The target was a bacterial antitoxin, with this sequence: MNYAAWFERNPGVCGGQLVIKGTRVPVRTVLASLAEGHRVEDILKNFPGLSDEAMRAVIAFAAASAEEDIPLPQLPAVA

Its binding site was mostly helical, with aliphatic side chains and several alanines bordered by charged residues and a short loop. The binder, an 83-residue minibinder, started as: SIIAEGKEAKRQIQALMAELRRRAKVDPKNRGIFLELLENLSVALEGISRDLKARDEYRINKLLVLLYLMINYTRQIFEEADQ

None of these binders was made or assayed, so every structure and outcome here is a prediction. In the starting model, binder helix 2 ran along target R56, A60, A63 and E67, while helix 3 reached from around target A66 across L31, L34 and A35 to the loop at H38 and R39. Each mutant was built on, and compared with, the best design up to that point, called the baseline.

R50H changed a helix 2 arginine that hydrogen-bonded to the backbone of target E67. When it was modeled, the complex was destabilized, so R50 stayed. The mutant could not be placed reliably on the target, but histidine may simply have been too short to reach that backbone.

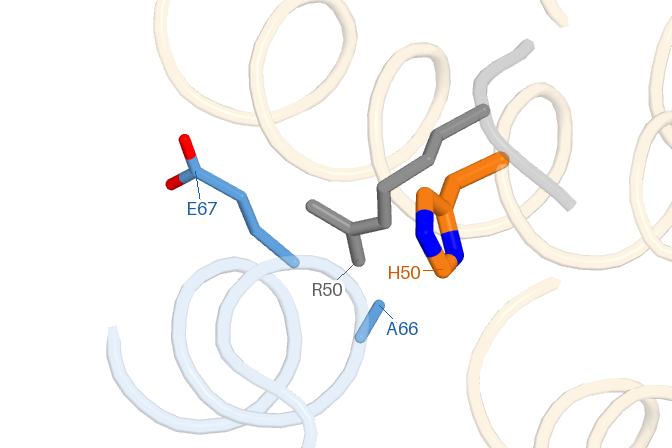
R50H beside target A66 and E67, with the old side chain in gray, the new one in orange and target residues in blue. These views use one predicted model apiece and draw its polar contacts as dashes; the text follows the consensus of the predictions, so the two can differ.

M70G replaced a helix 3 methionine that rested against target A62 and A63. Introducing it sharply decreased predicted affinity, and it was dropped. No dependable binding mode emerged. Glycine probably left those small alanines uncovered, and its flexibility may also have weakened the helix.

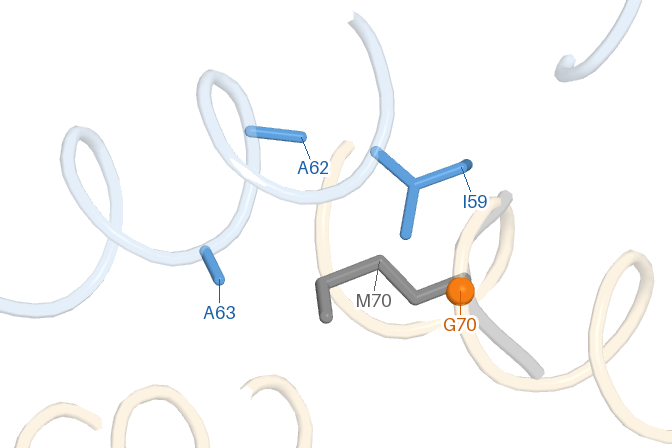
M70G overlaid on the baseline pose, with target I59, A62 and A63.

E36Y altered a helix 2 glutamate that lay against target R56 and formed a salt bridge with it. Predicted affinity went down steeply, and the baseline stood. The model was too uncertain to assign new contacts, though a bulky ring may have been hard to accommodate beside that arginine.

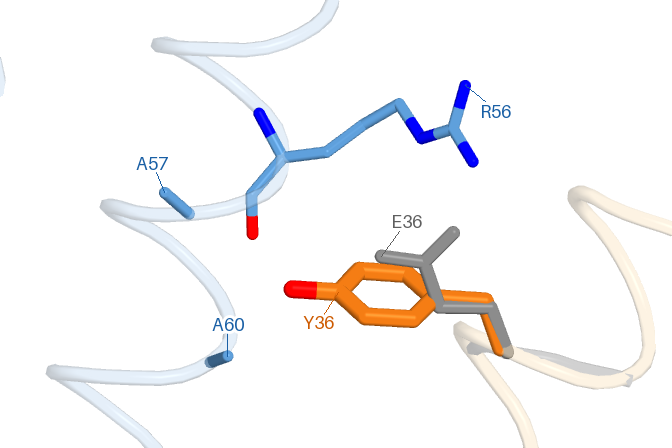
E36Y overlaid on the baseline pose, with target R56, A57 and A60.

V43K swapped a helix 2 valine that touched target A63 and E67. The modeled complex was greatly stabilized, and this mutant became the baseline. Lysine touched the same residues. Its methylene chain plausibly preserved the packing while bringing positive charge near target E67 and the binder's own E46, two acids that sat close together, although no salt bridge was seen. Lysine also suits a helix better than valine does.

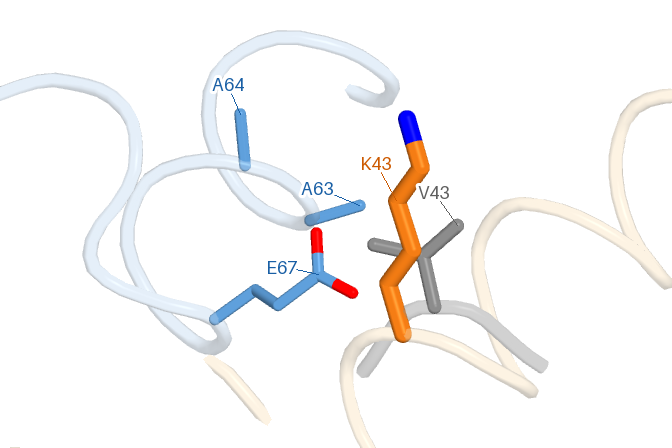
V43K with target A63, A64 and E67.

L63Y changed a helix 3 leucine in contact with target A66. Putting it into the binder greatly decreased computed affinity, so the leucine was retained. There was no trustworthy pose to inspect, but a long, rigid tyrosine may not have fitted where leucine met the target helix.

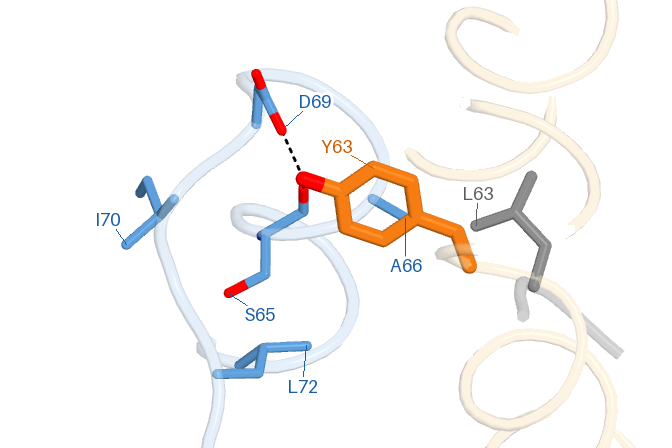
L63Y with target S65, A66, D69, I70 and L72.

Y68K replaced a helix 3 tyrosine that had no consistent contact with the target. Predicted affinity went up, and the baseline became V43K+Y68K. The lysine had no regular partner either, but binder N72 gained a hydrogen bond to the backbone of target H38. The effect may have been indirect, as the contacts at position 68 did not explain it.

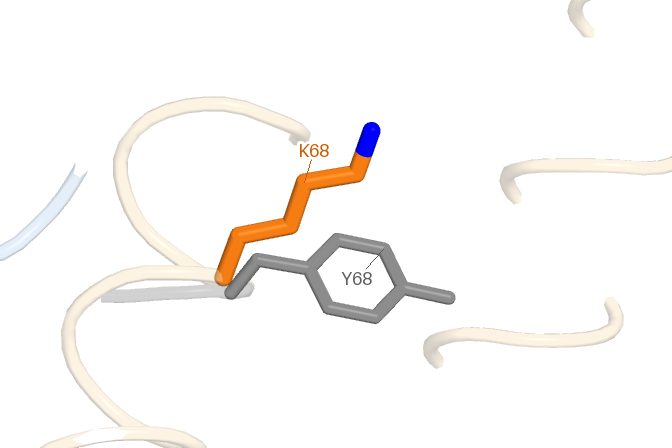
Y68K on the binder, with no target residue near enough to draw.

L69R altered a helix 3 leucine nestled against target L31, L34 and A35. When it was modeled, the complex was strongly destabilized, and the mutation was discarded. The binder's placement became uncertain. A likely cause was the cost of burying a long, charged side chain in a nonpolar patch.

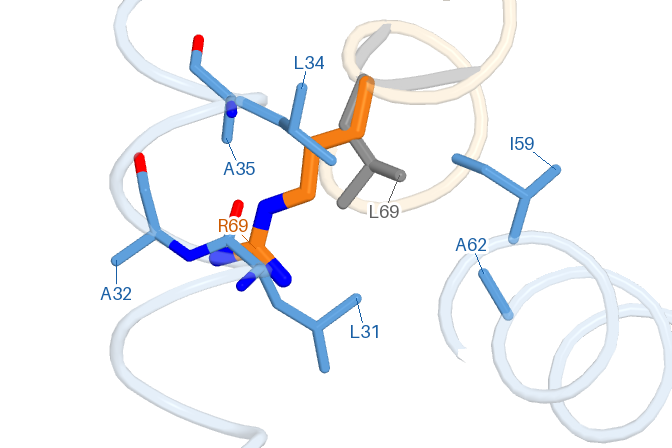
L69R overlaid on the baseline pose, with target residues including L31, L34 and A35.

Q76V changed a helix 3 glutamine that hydrogen-bonded to the backbone of target H38 and V40 and leaned on R39. Introducing it cut predicted affinity severely, so Q76 stayed. No reliable contacts could be read, but valine has neither the reach nor the amide for those bonds, which probably accounted for the loss.

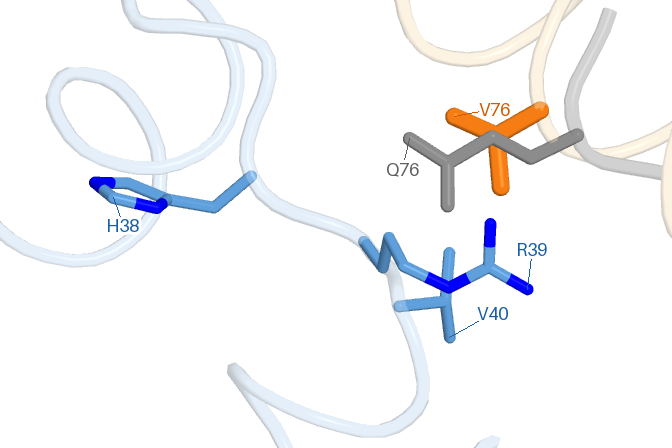
Q76V with target H38, R39 and V40.

E79N replaced a glutamate near the end of helix 3 that formed a salt bridge with target R39. Expected affinity went down, and the baseline was unchanged. The shorter, neutral asparagine made no lasting contact with the target, suggesting that the charge pair had been useful at this edge of the site.

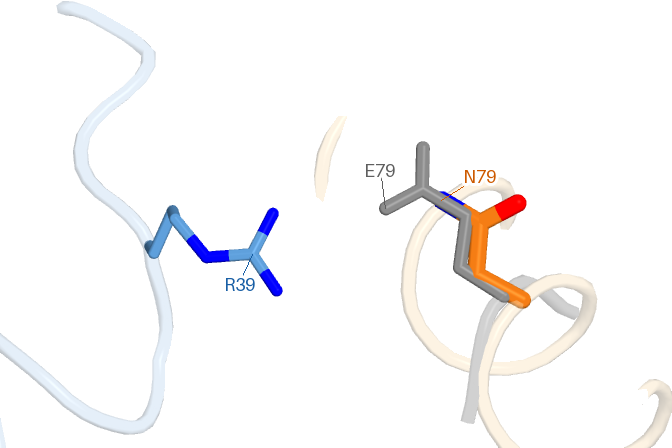
E79N with target R39.

N72L swapped a helix 3 asparagine that hydrogen-bonded to the backbone of target L34 and H38 and touched G37. The modeled complex was heavily destabilized, and N72 was kept. The mutant had no well-defined bound position. Leucine presumably left the target's backbone groups without a polar partner, and may have crowded the loop.

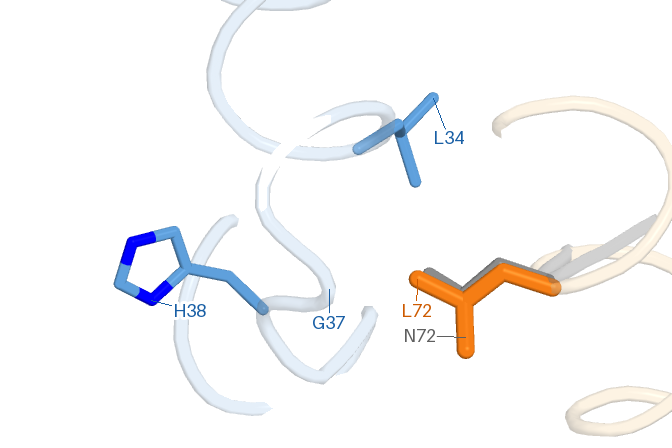
N72L overlaid on the baseline pose, with target L34, G37 and H38.

L69A changed the binder leucine that sat against target L31, L34 and A35. Introducing it increased predicted affinity, making V43K+Y68K+L69A the baseline. Alanine kept the same neighbors. Elsewhere, binder K68 now touched target A35 and binder M70 reached target I59, while binder N72 traded its bond to the backbone of target H38 for one to A35. The smaller side chain may have let helix 3 settle more snugly against the target.

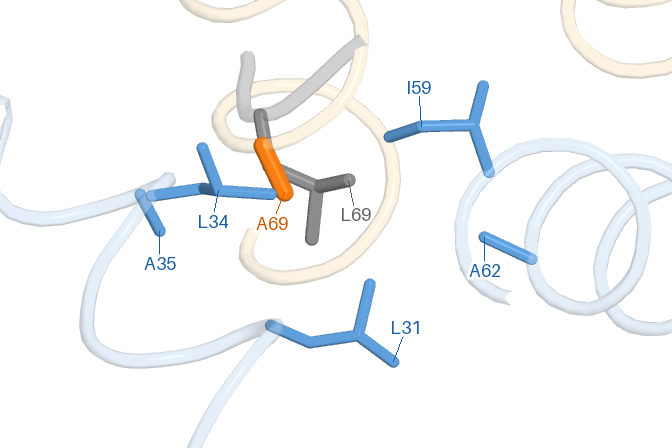
L69A with target L31, L34, A35, I59 and A62.

A69Y replaced that new alanine, which contacted target L31, L34 and A35. Predicted affinity went down, so alanine remained. Tyrosine touched target V30, L31, L34, M55, V58 and I59 and hydrogen-bonded to the M55 backbone. Binder V65 and L66 also picked up target L31, and binder N72 pressed against target L34, but binder N40 lost its contact with target A60. Accommodating the ring may have shifted the binder at the expense of helix 2, a reminder that wider contact need not mean a better fit.

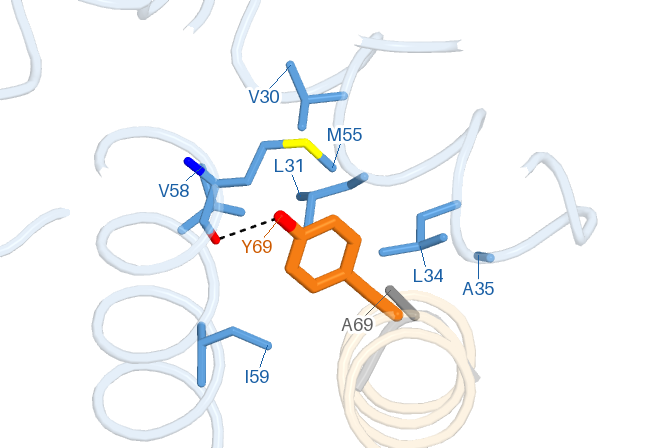
A69Y with target V30, L31, L34, A35, M55, V58 and I59.

K68L altered the helix 3 lysine that now rested on target A35. When it was modeled, the complex was essentially unaffected, and the mutation was not carried forward. Leucine also touched A35, so this contact apparently did not need a positive charge.

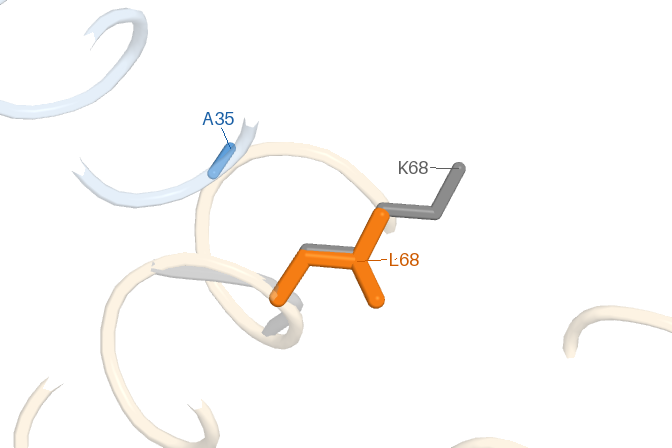
K68L with target A35.

K62R changed a helix 3 lysine with no persistent target contact. Introducing it left computed affinity about the same, and the baseline held. Arginine found no regular partner either, as might be expected of a charge-preserving swap outside the main interface.

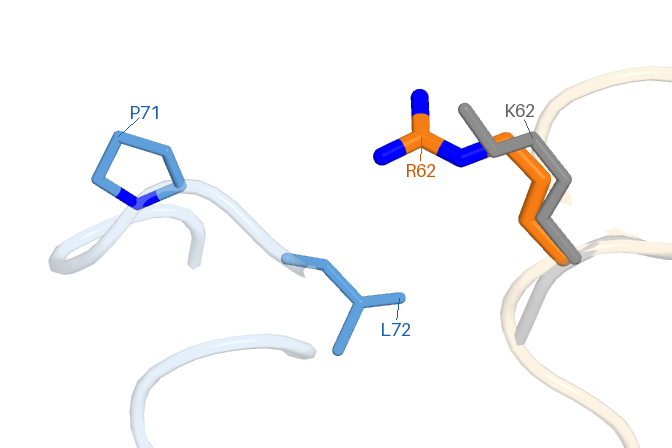
K62R with target P71 and L72.

E36N replaced the helix 2 glutamate that was salt-bridged to target R56. Predicted affinity stayed about level, and E36 was retained. Asparagine did not consistently reach the target, and binder I33 also lost contact with R56. The salt bridge therefore seemed dispensable in this baseline, which suggested that E36Y had suffered more from the added ring than from the missing charge.

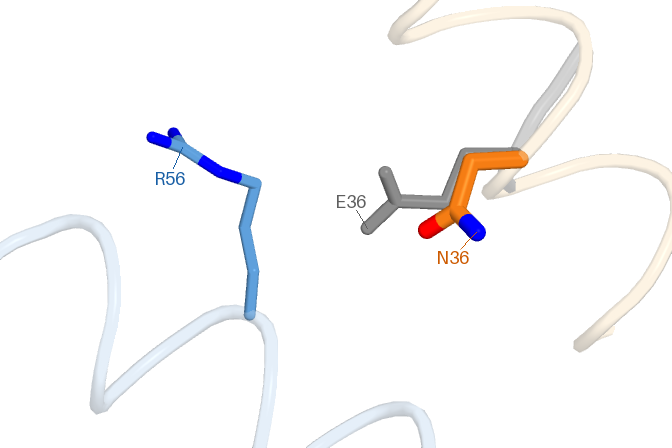
E36N with target R56.

K68W put tryptophan in place of the binder lysine lying against target A35. The modeled complex was about as stable as before, so lysine stayed. Tryptophan kept the A35 contact. With charged, aliphatic and aromatic residues all tolerated here, the earlier gain from Y68K could not easily be put down to a general preference for charge or a dislike of rings.

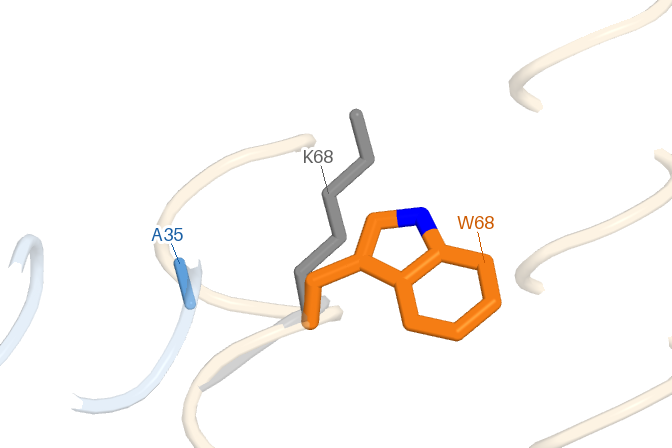
K68W with target A35.

E46N changed a helix 2 glutamate that sat near the like charge of target E67. Introducing it left predicted affinity roughly unchanged, and it was not adopted. Asparagine removed the charge conflict and hydrogen-bonded to E67. The contacts did not explain why this brought no gain, although binder K43 may already have softened the repulsion.

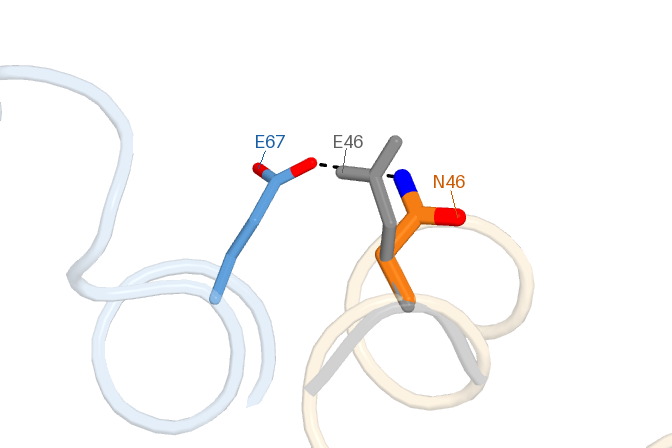
E46N with target E67.

Y73F removed the hydroxyl from a helix 3 tyrosine that lay against target L34, V40 and I59. Predicted affinity stayed much the same, and tyrosine was kept. Phenylalanine still touched target V40 and I59, with R56 taking the place of L34, so the ring probably mattered more than its hydroxyl.

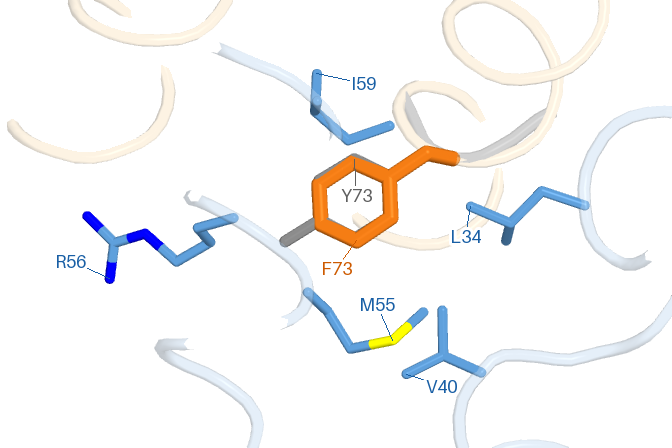
Y73F with target L34, V40, M55, R56 and I59.

The best design overall was V43K+Y68K+L69A, which had a confidently modeled interface and was predicted to bind far better than the start. Its sequence was: SIIAEGKEAKRQIQALMAELRRRAKVDPKNRGIFLELLENLSKALEGISRDLKARDEYRINKLLVLLKAMINYTRQIFEEADQ

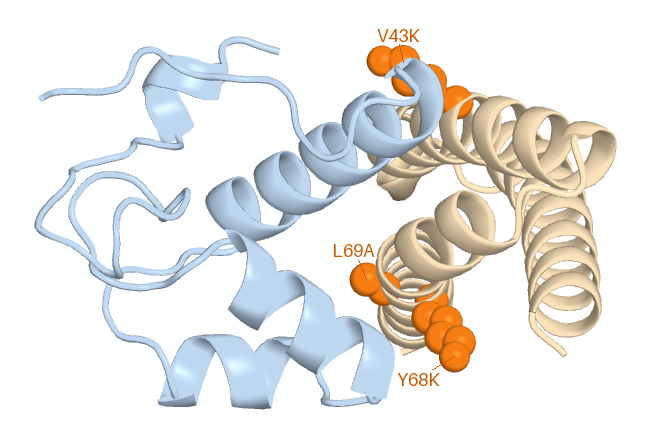
The whole final complex, with the target in pale blue, the binder in pale orange and the V43K, Y68K and L69A side chains as orange spheres.

Taken together, the predictions favored a binder whose helix 3 covered the target's nonpolar face with side chains of the appropriate size: leucine at 63 against target A66, methionine at 70 over target I59, A62 and A63, an aromatic ring at 73 near target V40 and I59, and a small alanine at 69 against target L31, L34 and A35. Around the target loop, they favored amides at binder 72 and 76 to hydrogen-bond with the backbone, plus an acid at 79 for target R39. On helix 2, they favored lysine at 43 and arginine at 50, both long and positive, near target E67.

Binder positions 62 and 68 tolerated the swaps tried in the final baseline, and 36 and 46 each accepted asparagine. The predictions argued against tyrosine at binder 36, 63 or 69, arginine at 69, glycine at 70, shorter replacements for R50 or E79, and hydrophobic residues in place of the backbone-binding amides at 72 and 76.